A site built from small alanines, scattered leucines and tyrosines, and a basic loop poses a mixed chemical problem: a binder has to cover a shallow, greasy helical surface while also accommodating charges and exposed backbone beside it. Here the site belonged to a tetratricopeptide repeat protein from Actinomycetes, possibly just one domain of it, and the binder was a nanobody.

Target sequence: MRKRALDLLKGTADRRVKAATWDAYGYAHHQLGQHQQATDCYRQTLELYRHLGERFGEAETLTRLGDSHHAADETAAARDTWQRALAILDDLGHPDAVQVRTTLNTLT

Starting nanobody: QVQLQESGGGLVQAGGSLRLSCAASERSFIIIIMGWFRQAPGREREFLAQIIWHINYKYYAESVKDRTTISRDNAKNTVYLEMNNLNADDTGIYFCAATVLEKGGDPGEFAYWGQGTQVTVSS

Here is the predicted structure of the unmutated complex.
Amino acid sequence: MRKRALDLLKGTADRRVKAATWDAYGYAHHQLGQHQQATDCYRQTLELYRHLGERFGEAETLTRLGDSHHAADETAAARDTWQRALAILDDLGHPDAVQVRTTLNTLT
Amino acid sequence: QVQLQESGGGLVQAGGSLRLSCAASERSFIIIIMGWFRQAPGREREFLAQIIWHINYKYYAESVKDRTTISRDNAKNTVYLEMNNLNADDTGIYFCAATVLEKGGDPGEFAYWGQGTQVTVSS
């Protein structure tokens, strides 16, 4: 009998593991060029991280969501999403802000 | 098609450890999750551990979490299971399983399983 990874989590109710799982599906869809499916998965991830107060996880997810928007030629959405990630990273004083700022500066 | 090949089973003394590995065939898929299950005679297949591949995030069954380690080698598409302080109840067939994403596949399923490797714990 086949089993789904998310079904294994129902009895634990571990929202961190669930967020990481949604992120993994989003990343896989992105790598296959399936950008709508990627963005749908990342929105699930964001909802969970926001609920958990996991600010760095939220910023990482926003960065990947921006990458997916960019790959889909949705430049305005990509810019907006990366700006949200940058705002969180700057507030945290996190060095990843440098990478995201560089990415934003390469847009025209 | 993904093919999974387990290795590292065999006879182990009680109180000892097992070290299993499982290599996934390369090409045309994205690994999402790899995991380990086992099946003792007359029992249902039991989840042991899984790893969310791209961020190396590990999740363990409560019954074994204090003596079990899952890990991966991304370059080799290989997942590992270590379990310490074995006892007779750990005897069974150990299976590697994977969730992958490929064109036309059903996402979210452990759709791919190895043939299993026998681990026998002697007292």
């Amino acid at each position: 009998m086949r089993k789904r990874a998310l079904d294994l989590l129902k009895g634990t109710a571990d929202r961190r593991v669930k967020a990481a799982t949604w992120d993994a599906y989003g990343y896989a869809h992105h790598q296959l060029g399936q950008h709508q499916q990627a963005t749908d998965c990342y929105r699930q991830t964001l909802e969970l991280y926001r609920h958990l107060g996991e600010r760095f996880g939220e910023a990482e997810t926003l960065t990947r969501l921006g990458d997916s928007h960019h790959a889909a030629d949705e430049t305005a959405a990509a810019r907006d999403t990366w700006q949200r990630a940058l705002a969180i990273l700057d507030d945290l004083g996190h060095p990843d802000a440098v990478q995201v700022r560089t990415t934003l500066n390469t847009l025209t | 098609q993904v093919q999974l090949q387990e290795s590292g089973g065999g006879l182990v003394q009680a109180g000892g450890s097992l070290r299993l590995s499982c290599a996934a065939s390369e090409r045309s898929f994205i690994i999402i999750i790899m995991g380990w299950f086992r099946q003792a005679p007359g029992r249902e297949r039991e989840f042991l551990a899984q790893i969310i591949w791209h961020i190396n995030y590990k999740y363990y069954a409560e019954s074994v979490k204090d003596r079990t380690t899952i890990s991966r080698d991304n370059a080799k598409n290989t997942v590992y299971l270590e379990m310490n302080n074995l006892n007779a109840d750990d005897t069974g067939i150990y299976f590697c399983a994977a969730t992958v994403l490929e064109k036309g596949g059903d996402p979210g399923e452990f759709a791919y399983w190895g043939q299993g490797t026998q681990v026998t714990v002697s007292s």

Structures and binding outcomes alike came from computed complexes, not measurements. Numbering runs sequentially along each chain rather than following an antibody scheme. Each trial was made on, and compared with, the best design so far, called the baseline.

At the start, nanobody Ile30 and Ile32 in CDR1 and Leu101 in CDR3 covered the target helix around Ala28. CDR2 lay over target Val17 and Ala20, with its His54 hydrogen bonded to target Asp23, while CDR3 residues 108 to 110 held the target's N-terminal stretch.

In trial 1, Tyr59 to Phe with Gly104 to Phe made the nanobody bind worse in the prediction. In CDR2, Phe59 kept target Val17 and added Leu9 and Ala20, while position 104 in CDR3 had no lasting contact either way. The added contacts did not explain the loss.

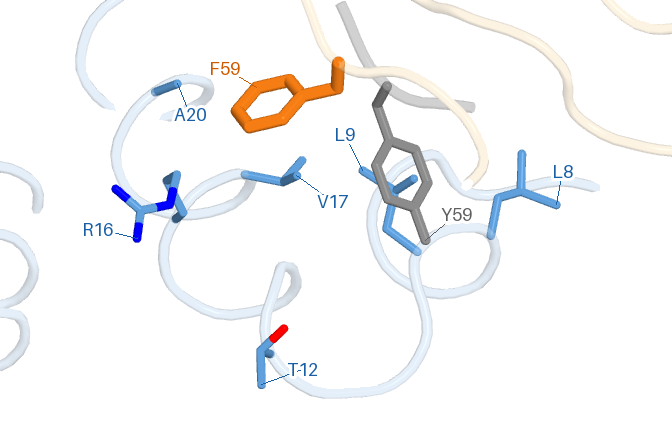
Tyr59 to Phe near target Leu9, Val17 and Ala20, with the old side chain gray, the new one orange and target residues blue. The close-ups each come from a single predicted structure, whose polar contacts are dashed; the description keeps to bonds found in a majority of the models.

Trial 2 evaluated Glu109 to Leu with Phe110 to Leu, which neither helped nor hurt predicted binding appreciably. Position 109 lost its salt bridge to target Arg2. Position 110 gave up a backbone hydrogen bond to target Lys3 and packing against Lys3, Ala5 and Leu8, and only grazed Arg2. Why that cost so little was unclear, and the baseline stayed.

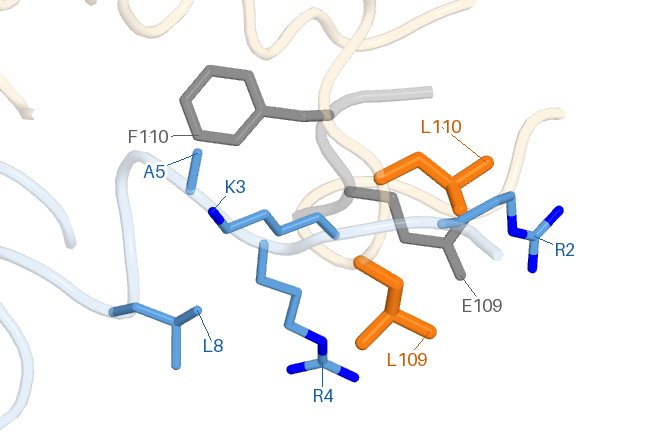
Glu109 to Leu and Phe110 to Leu beside target Arg2, Lys3, Ala5 and Leu8.

After Ile32 to Leu and Tyr59 to Ile in trial 3, predicted affinity was lower. Ile32 had rested against target Ala24, Tyr25 and Ala28, whereas Leu32 met Tyr27 and Ala28, and nanobody Ile30 lost target Ala28 and Leu32. Ile59 still reached target Val17. Leucine's different branching may have unsettled CDR1 on the helix.

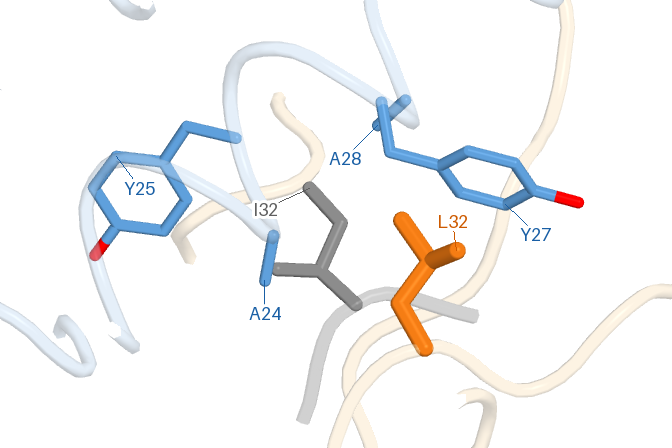
Ile32 to Leu with target Ala24, Tyr25, Tyr27 and Ala28.

In trial 4, Met34 to Trp with Leu101 to Ile weakened modelled binding. Neither residue at CDR1 position 34 engaged the target steadily, and Ile101 kept target Ala28 and Leu32 but lost His29. Either that loss or the strain of housing a tryptophan could have been responsible.

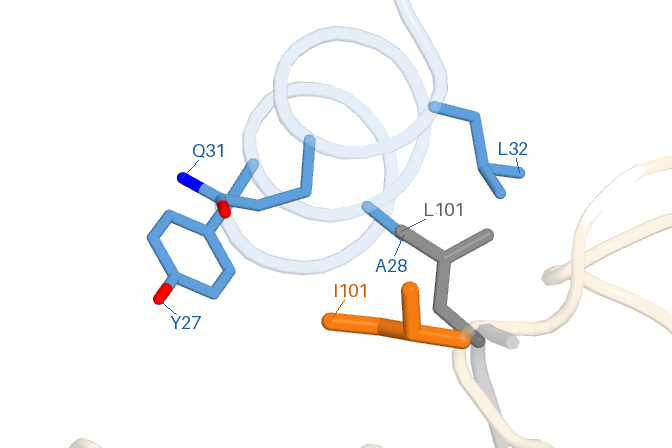
Leu101 to Ile near target Ala28 and Leu32, with the old binder overlaid on the new pose.

Trial 5 tested Ile55 to Ala with Gly108 to Tyr, which hurt predicted binding. Tyr108 retained the backbone hydrogen bond to target Ala5, added one to His29, and lay against Arg4, Leu6 and Tyr25. In CDR2, the shorter Ala55 let go of target Ala20. That, or losing glycine's flexibility, perhaps outweighed the gains.

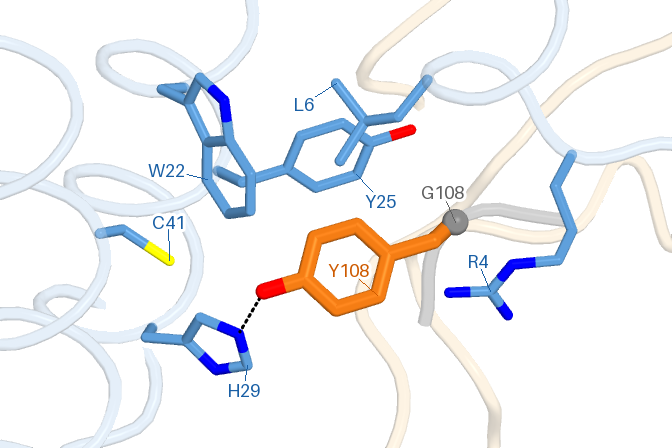
Gly108 to Tyr among target Arg4, Leu6, Tyr25 and His29.

With Tyr59 to Lys and Leu101 to Phe in trial 6, computed affinity fell. Lys59 traded contact with target Val17 for a salt bridge to Asp14, and Phe101 added target Tyr25 to leucine's contacts. An exposed salt bridge competes with water, so it may have been poor compensation for nonpolar packing.

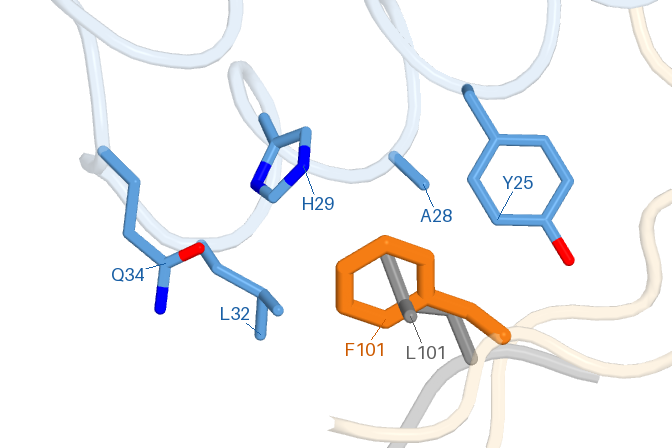
Leu101 to Phe with target Tyr25, Ala28, His29 and Leu32.

In trial 7, Asn56 to Gly in CDR2 with Ala111 to Asn in CDR3 made the nanobody bind far better in the prediction. Neither position held the target before or after. Elsewhere, nanobody Ile33, Phe37 and Gln50 picked up target Thr21, Leu8 and Ala5, respectively, while Leu101 lost target Leu32. The effect was presumably indirect, perhaps through loop shape. Both mutations entered the baseline.

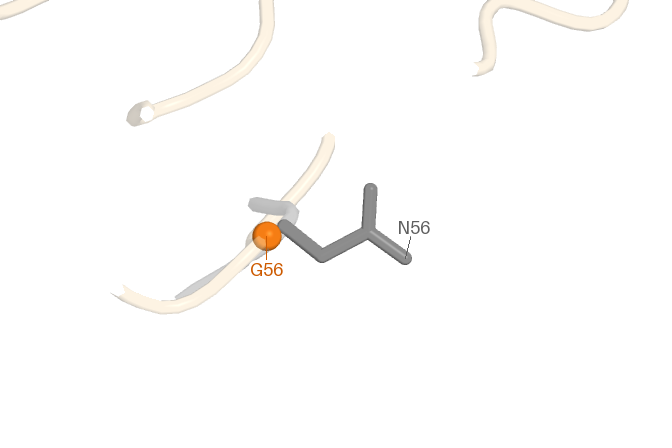
Asn56 to Gly, with no target residue near enough to be drawn.

Trial 8 evaluated Gly104 to Phe with Gly105 to Val, which hurt modelled binding. Phe104 found no steady partner, and Val105, replacing a glycine without one, merely brushed target Tyr25. Nanobody Asp106 lost its salt bridge to target Arg2, suggesting that replacing the glycines had distorted CDR3.

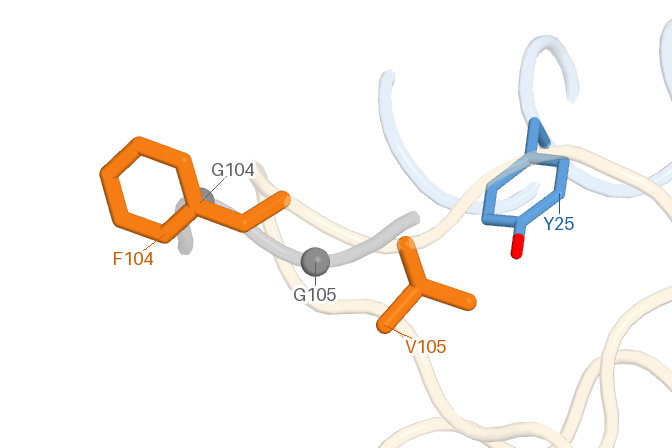
Gly104 to Phe and Gly105 to Val with target Tyr25.

After Tyr59 to Phe and Gly104 to Phe were repeated in trial 9, predicted affinity was about the same. Phe59 added target Arg16 and Ala20 to Leu9 and Val17, and Phe104 again stayed unengaged. The baseline was kept. The same pair had hurt in trial 1, so its effect depended on the surrounding sequence.

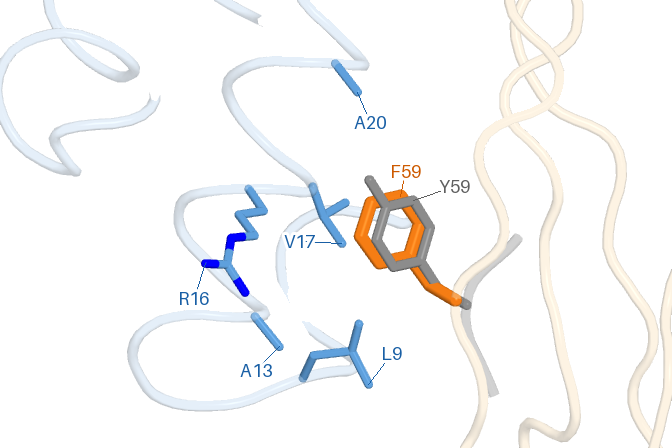
Tyr59 to Phe with target Leu9, Arg16, Val17 and Ala20.

In trial 10, Leu101 to Met with Glu109 to Tyr made computed binding much weaker. Met101 kept target His29 but exchanged Tyr25 for Ala28 and Leu32. Tyr109 leaned on target Arg2 and Lys3 but, being neutral, could not keep the salt bridge. Losing that charge pair may have contributed, although trial 2 had tolerated it in the starting design.

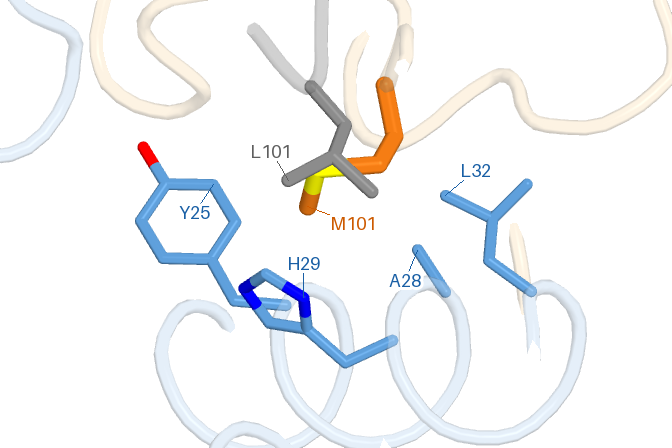
Leu101 to Met beside target Tyr25, Ala28, His29 and Leu32.

Trial 11 tested Ile33 to Ser with Ile55 to Thr, which hurt predicted binding. Ser33 in CDR1 lost target Thr21, and position 55, already marginal, skimmed target Asp23 and Arg64 but no longer Ala20. Framework Phe37 also came off target Lys3 and Leu8, so the smaller, polar pair may have loosened the wider fit.

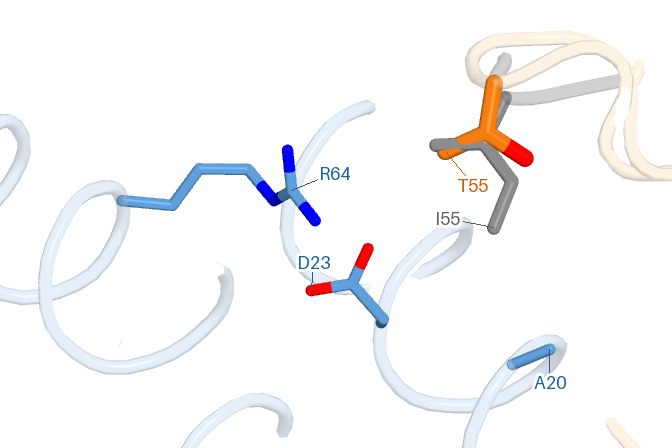
Ile55 to Thr near target Ala20, Asp23 and Arg64.

After Ile33 to Ser and Lys58 to Thr in trial 12, modelled affinity was essentially unchanged, and the baseline stood. Ser33 again lost target Thr21, while CDR2 position 58 had no stable contact in either form. Unless Thr58 compensated, serine alone probably did not account for the previous trial's loss.

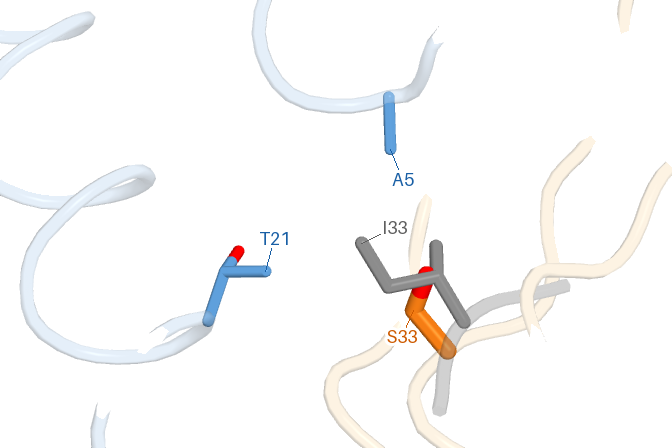
Ile33 to Ser with target Ala5 and Thr21.

In trial 13, Glu109 to Leu with Phe110 to Tyr made the nanobody bind far worse in the model. Leu109 touched target Arg2 without a salt bridge. Tyr110 kept the backbone bond and contacts with target Lys3 and Leu8, but lost Arg4 and Ala5. Given the neutral trial 2, this baseline may have depended more on the target's N-terminus, or the added hydroxyl fitted poorly.

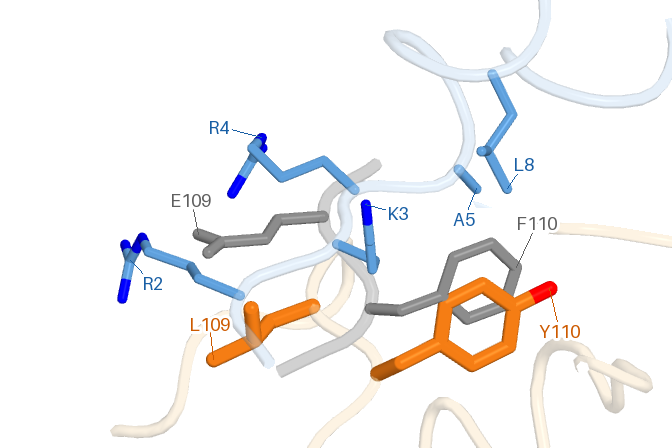
Glu109 to Leu and Phe110 to Tyr with target Arg2, Lys3, Arg4, Ala5 and Leu8.

Trial 14 evaluated Leu101 to Tyr with Pro107 to Met, both in CDR3, which helped predicted binding. Tyr101 kept target Tyr25 and His29 and added Leu32. Pro107 had touched target Trp22 and made a backbone hydrogen bond to Arg4. Met107 lost that bond but spread across target Leu6, Thr21, Trp22 and Tyr25, a largely nonpolar patch that plausibly suited a long, flexible side chain. Both mutations were carried forward.

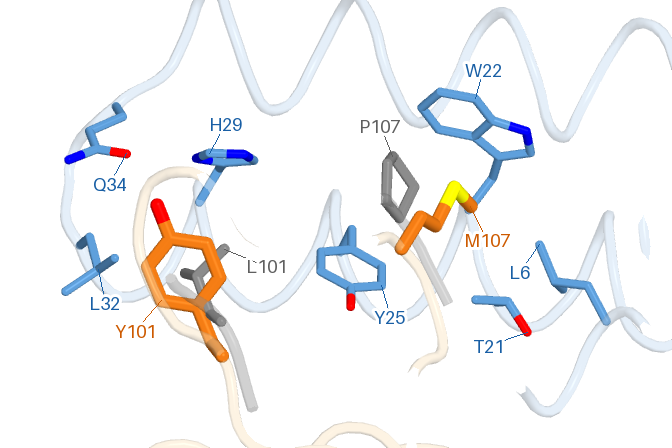
Leu101 to Tyr and Pro107 to Met with target Leu6, Thr21, Trp22, Tyr25, His29 and Leu32.

After Tyr59 to Trp and Tyr101 to Ile in trial 15, predicted affinity was much lower. Trp59 held target Leu9 but lost Arg16 and Val17, while Ile101 kept tyrosine's partners and added target Ala28. Nanobody Gln50 lost a hydrogen bond to the backbone of target Ala5. The indole may have been too bulky, though Ile101 had also featured in an earlier loss.

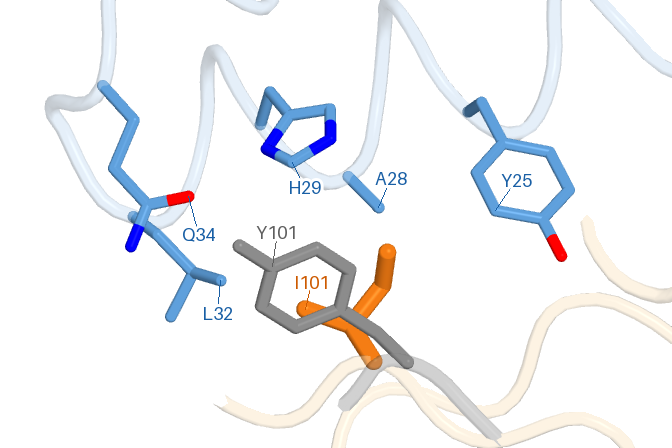
Tyr101 to Ile near target Tyr25, Ala28, His29 and Leu32.

In trial 16, Ile55 to Trp with Met107 to Leu sharply weakened computed binding. Trp55 settled against target Asp23 and Ala24 and hydrogen bonded to Asp23, apparently displacing nanobody His54, which lost its own bond there. Leu107 regained the backbone bond to target Arg4 but covered only Tyr25 of methionine's patch.

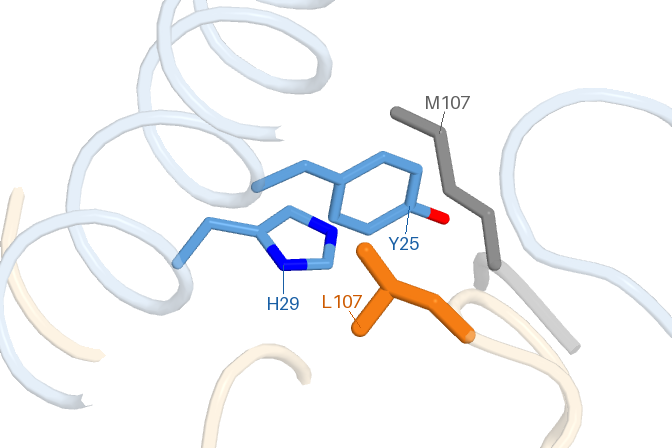
Met107 to Leu near target Tyr25 and His29, with the old binder overlaid on the new pose.

Trial 17 tested Ile33 to Leu with Tyr101 to Asp, which badly hurt predicted binding. Position 33 went from grazing target Ala5 and Thr21 to resting on Tyr25. Asp101 lost target Tyr25 and His29 and sat against Ala28 and Leu32, probably a costly place for a charge. The pose shifted, and nanobody Ile30 and Phe37 lost contacts too.

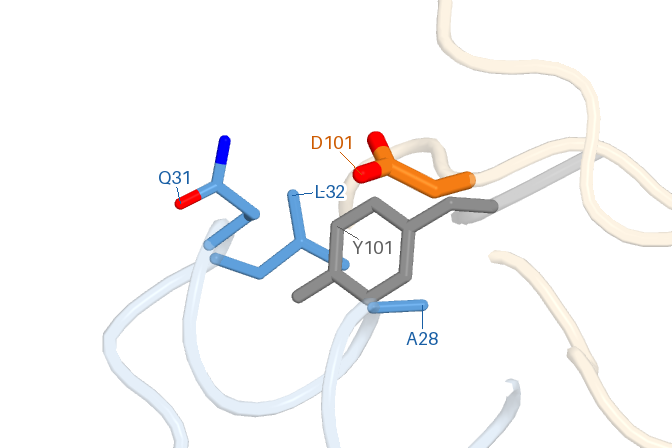
Tyr101 to Asp near target Ala28, Gln31 and Leu32, with the old binder overlaid on the new pose.

With Val100 to Thr and Met107 to Pro in trial 18, modelled affinity dropped steeply. Position 100 had no steady contact either way, while Pro107 kept target Trp22 and Tyr25 but lost Leu6 and Thr21. This fitted the idea that methionine's reach mattered, although Thr100 could also have altered CDR3.

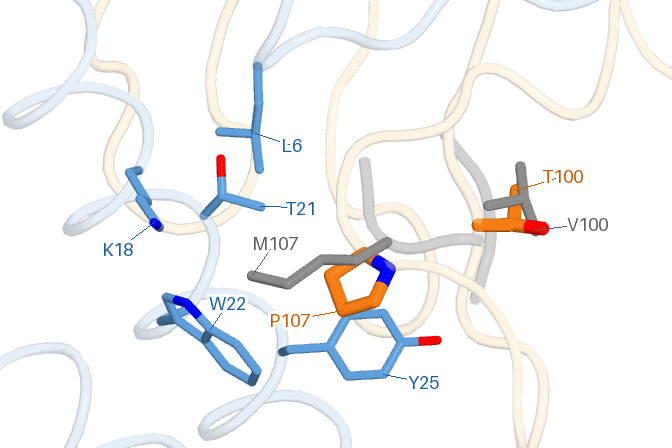
Val100 to Thr and Met107 to Pro with target Leu6, Thr21, Trp22 and Tyr25.

In trial 19, Ile33 to Ala with Ile55 to Pro made predicted binding far worse. Both isoleucines had touched the target only lightly; Ala33 lost contact and Pro55 just brushed target Asp23. Nanobody Gln50 lost its hold on target Ala5, and Phe37 lost target Lys3. The direct losses were small, so proline may have reshaped CDR2.

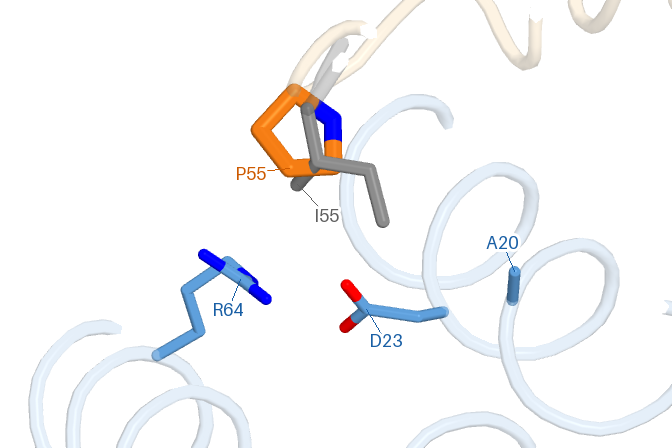
Ile55 to Pro near target Ala20, Asp23 and Arg64.

The best design overall came from trial 14 and carried Asn56 to Gly, Leu101 to Tyr, Pro107 to Met and Ala111 to Asn. It was predicted to bind far better than the start, with a confidently modelled interface.

Final nanobody: QVQLQESGGGLVQAGGSLRLSCAASERSFIIIIMGWFRQAPGREREFLAQIIWHIGYKYYAESVKDRTTISRDNAKNTVYLEMNNLNADDTGIYFCAATVYEKGGDMGEFNYWGQGTQVTVSS

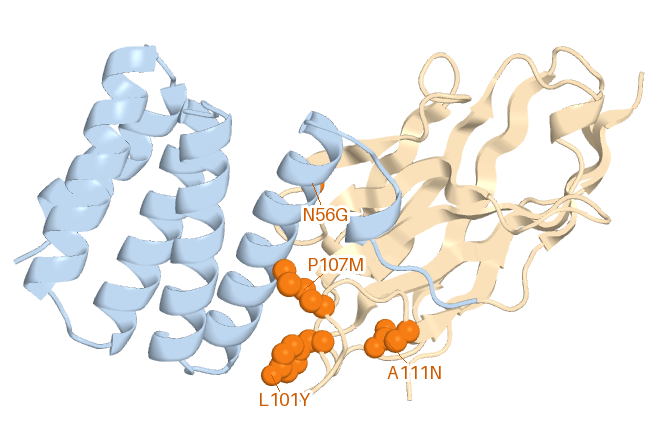
The final complex, with the target pale blue, the nanobody pale orange and side chains that differ from the start as orange spheres.

For this target, the predictions favored broad nonpolar and aromatic coverage of the helices. In CDR3, that meant a flexible Met107 across target Leu6, Thr21, Trp22 and Tyr25, together with Tyr101 against target Tyr25, His29 and Leu32. Nanobody Ile30, Ile32 and Ile52 covered the target's alanines, Tyr59 spanned target Leu9, Arg16 and Val17, and framework Phe37 and Phe47 met target Leu8.

Around that core, the favored design supplied polar partners: His54 for target Asp23, Tyr57 for target Glu60, Gln50 for the backbone of target Ala5, and an acidic Asp106 for target Arg2 and Arg4. Nanobody Gly108 and Phe110 paired backbone to backbone with the target's N-terminal stretch. Gly56 and Asn111 were favored together despite having no steady contact.

Because mutations came in pairs, individual preferences remained inferences. With that caveat, the predictions argued against a charge at nanobody position 101, leucine or proline at 107, replacing Ile55, nonaromatic or oversized residues at 59, and replacing the CDR3 glycines with bulky side chains. Extra contacts alone were an unreliable guide, especially where the rest of the interface gave way to make room for them.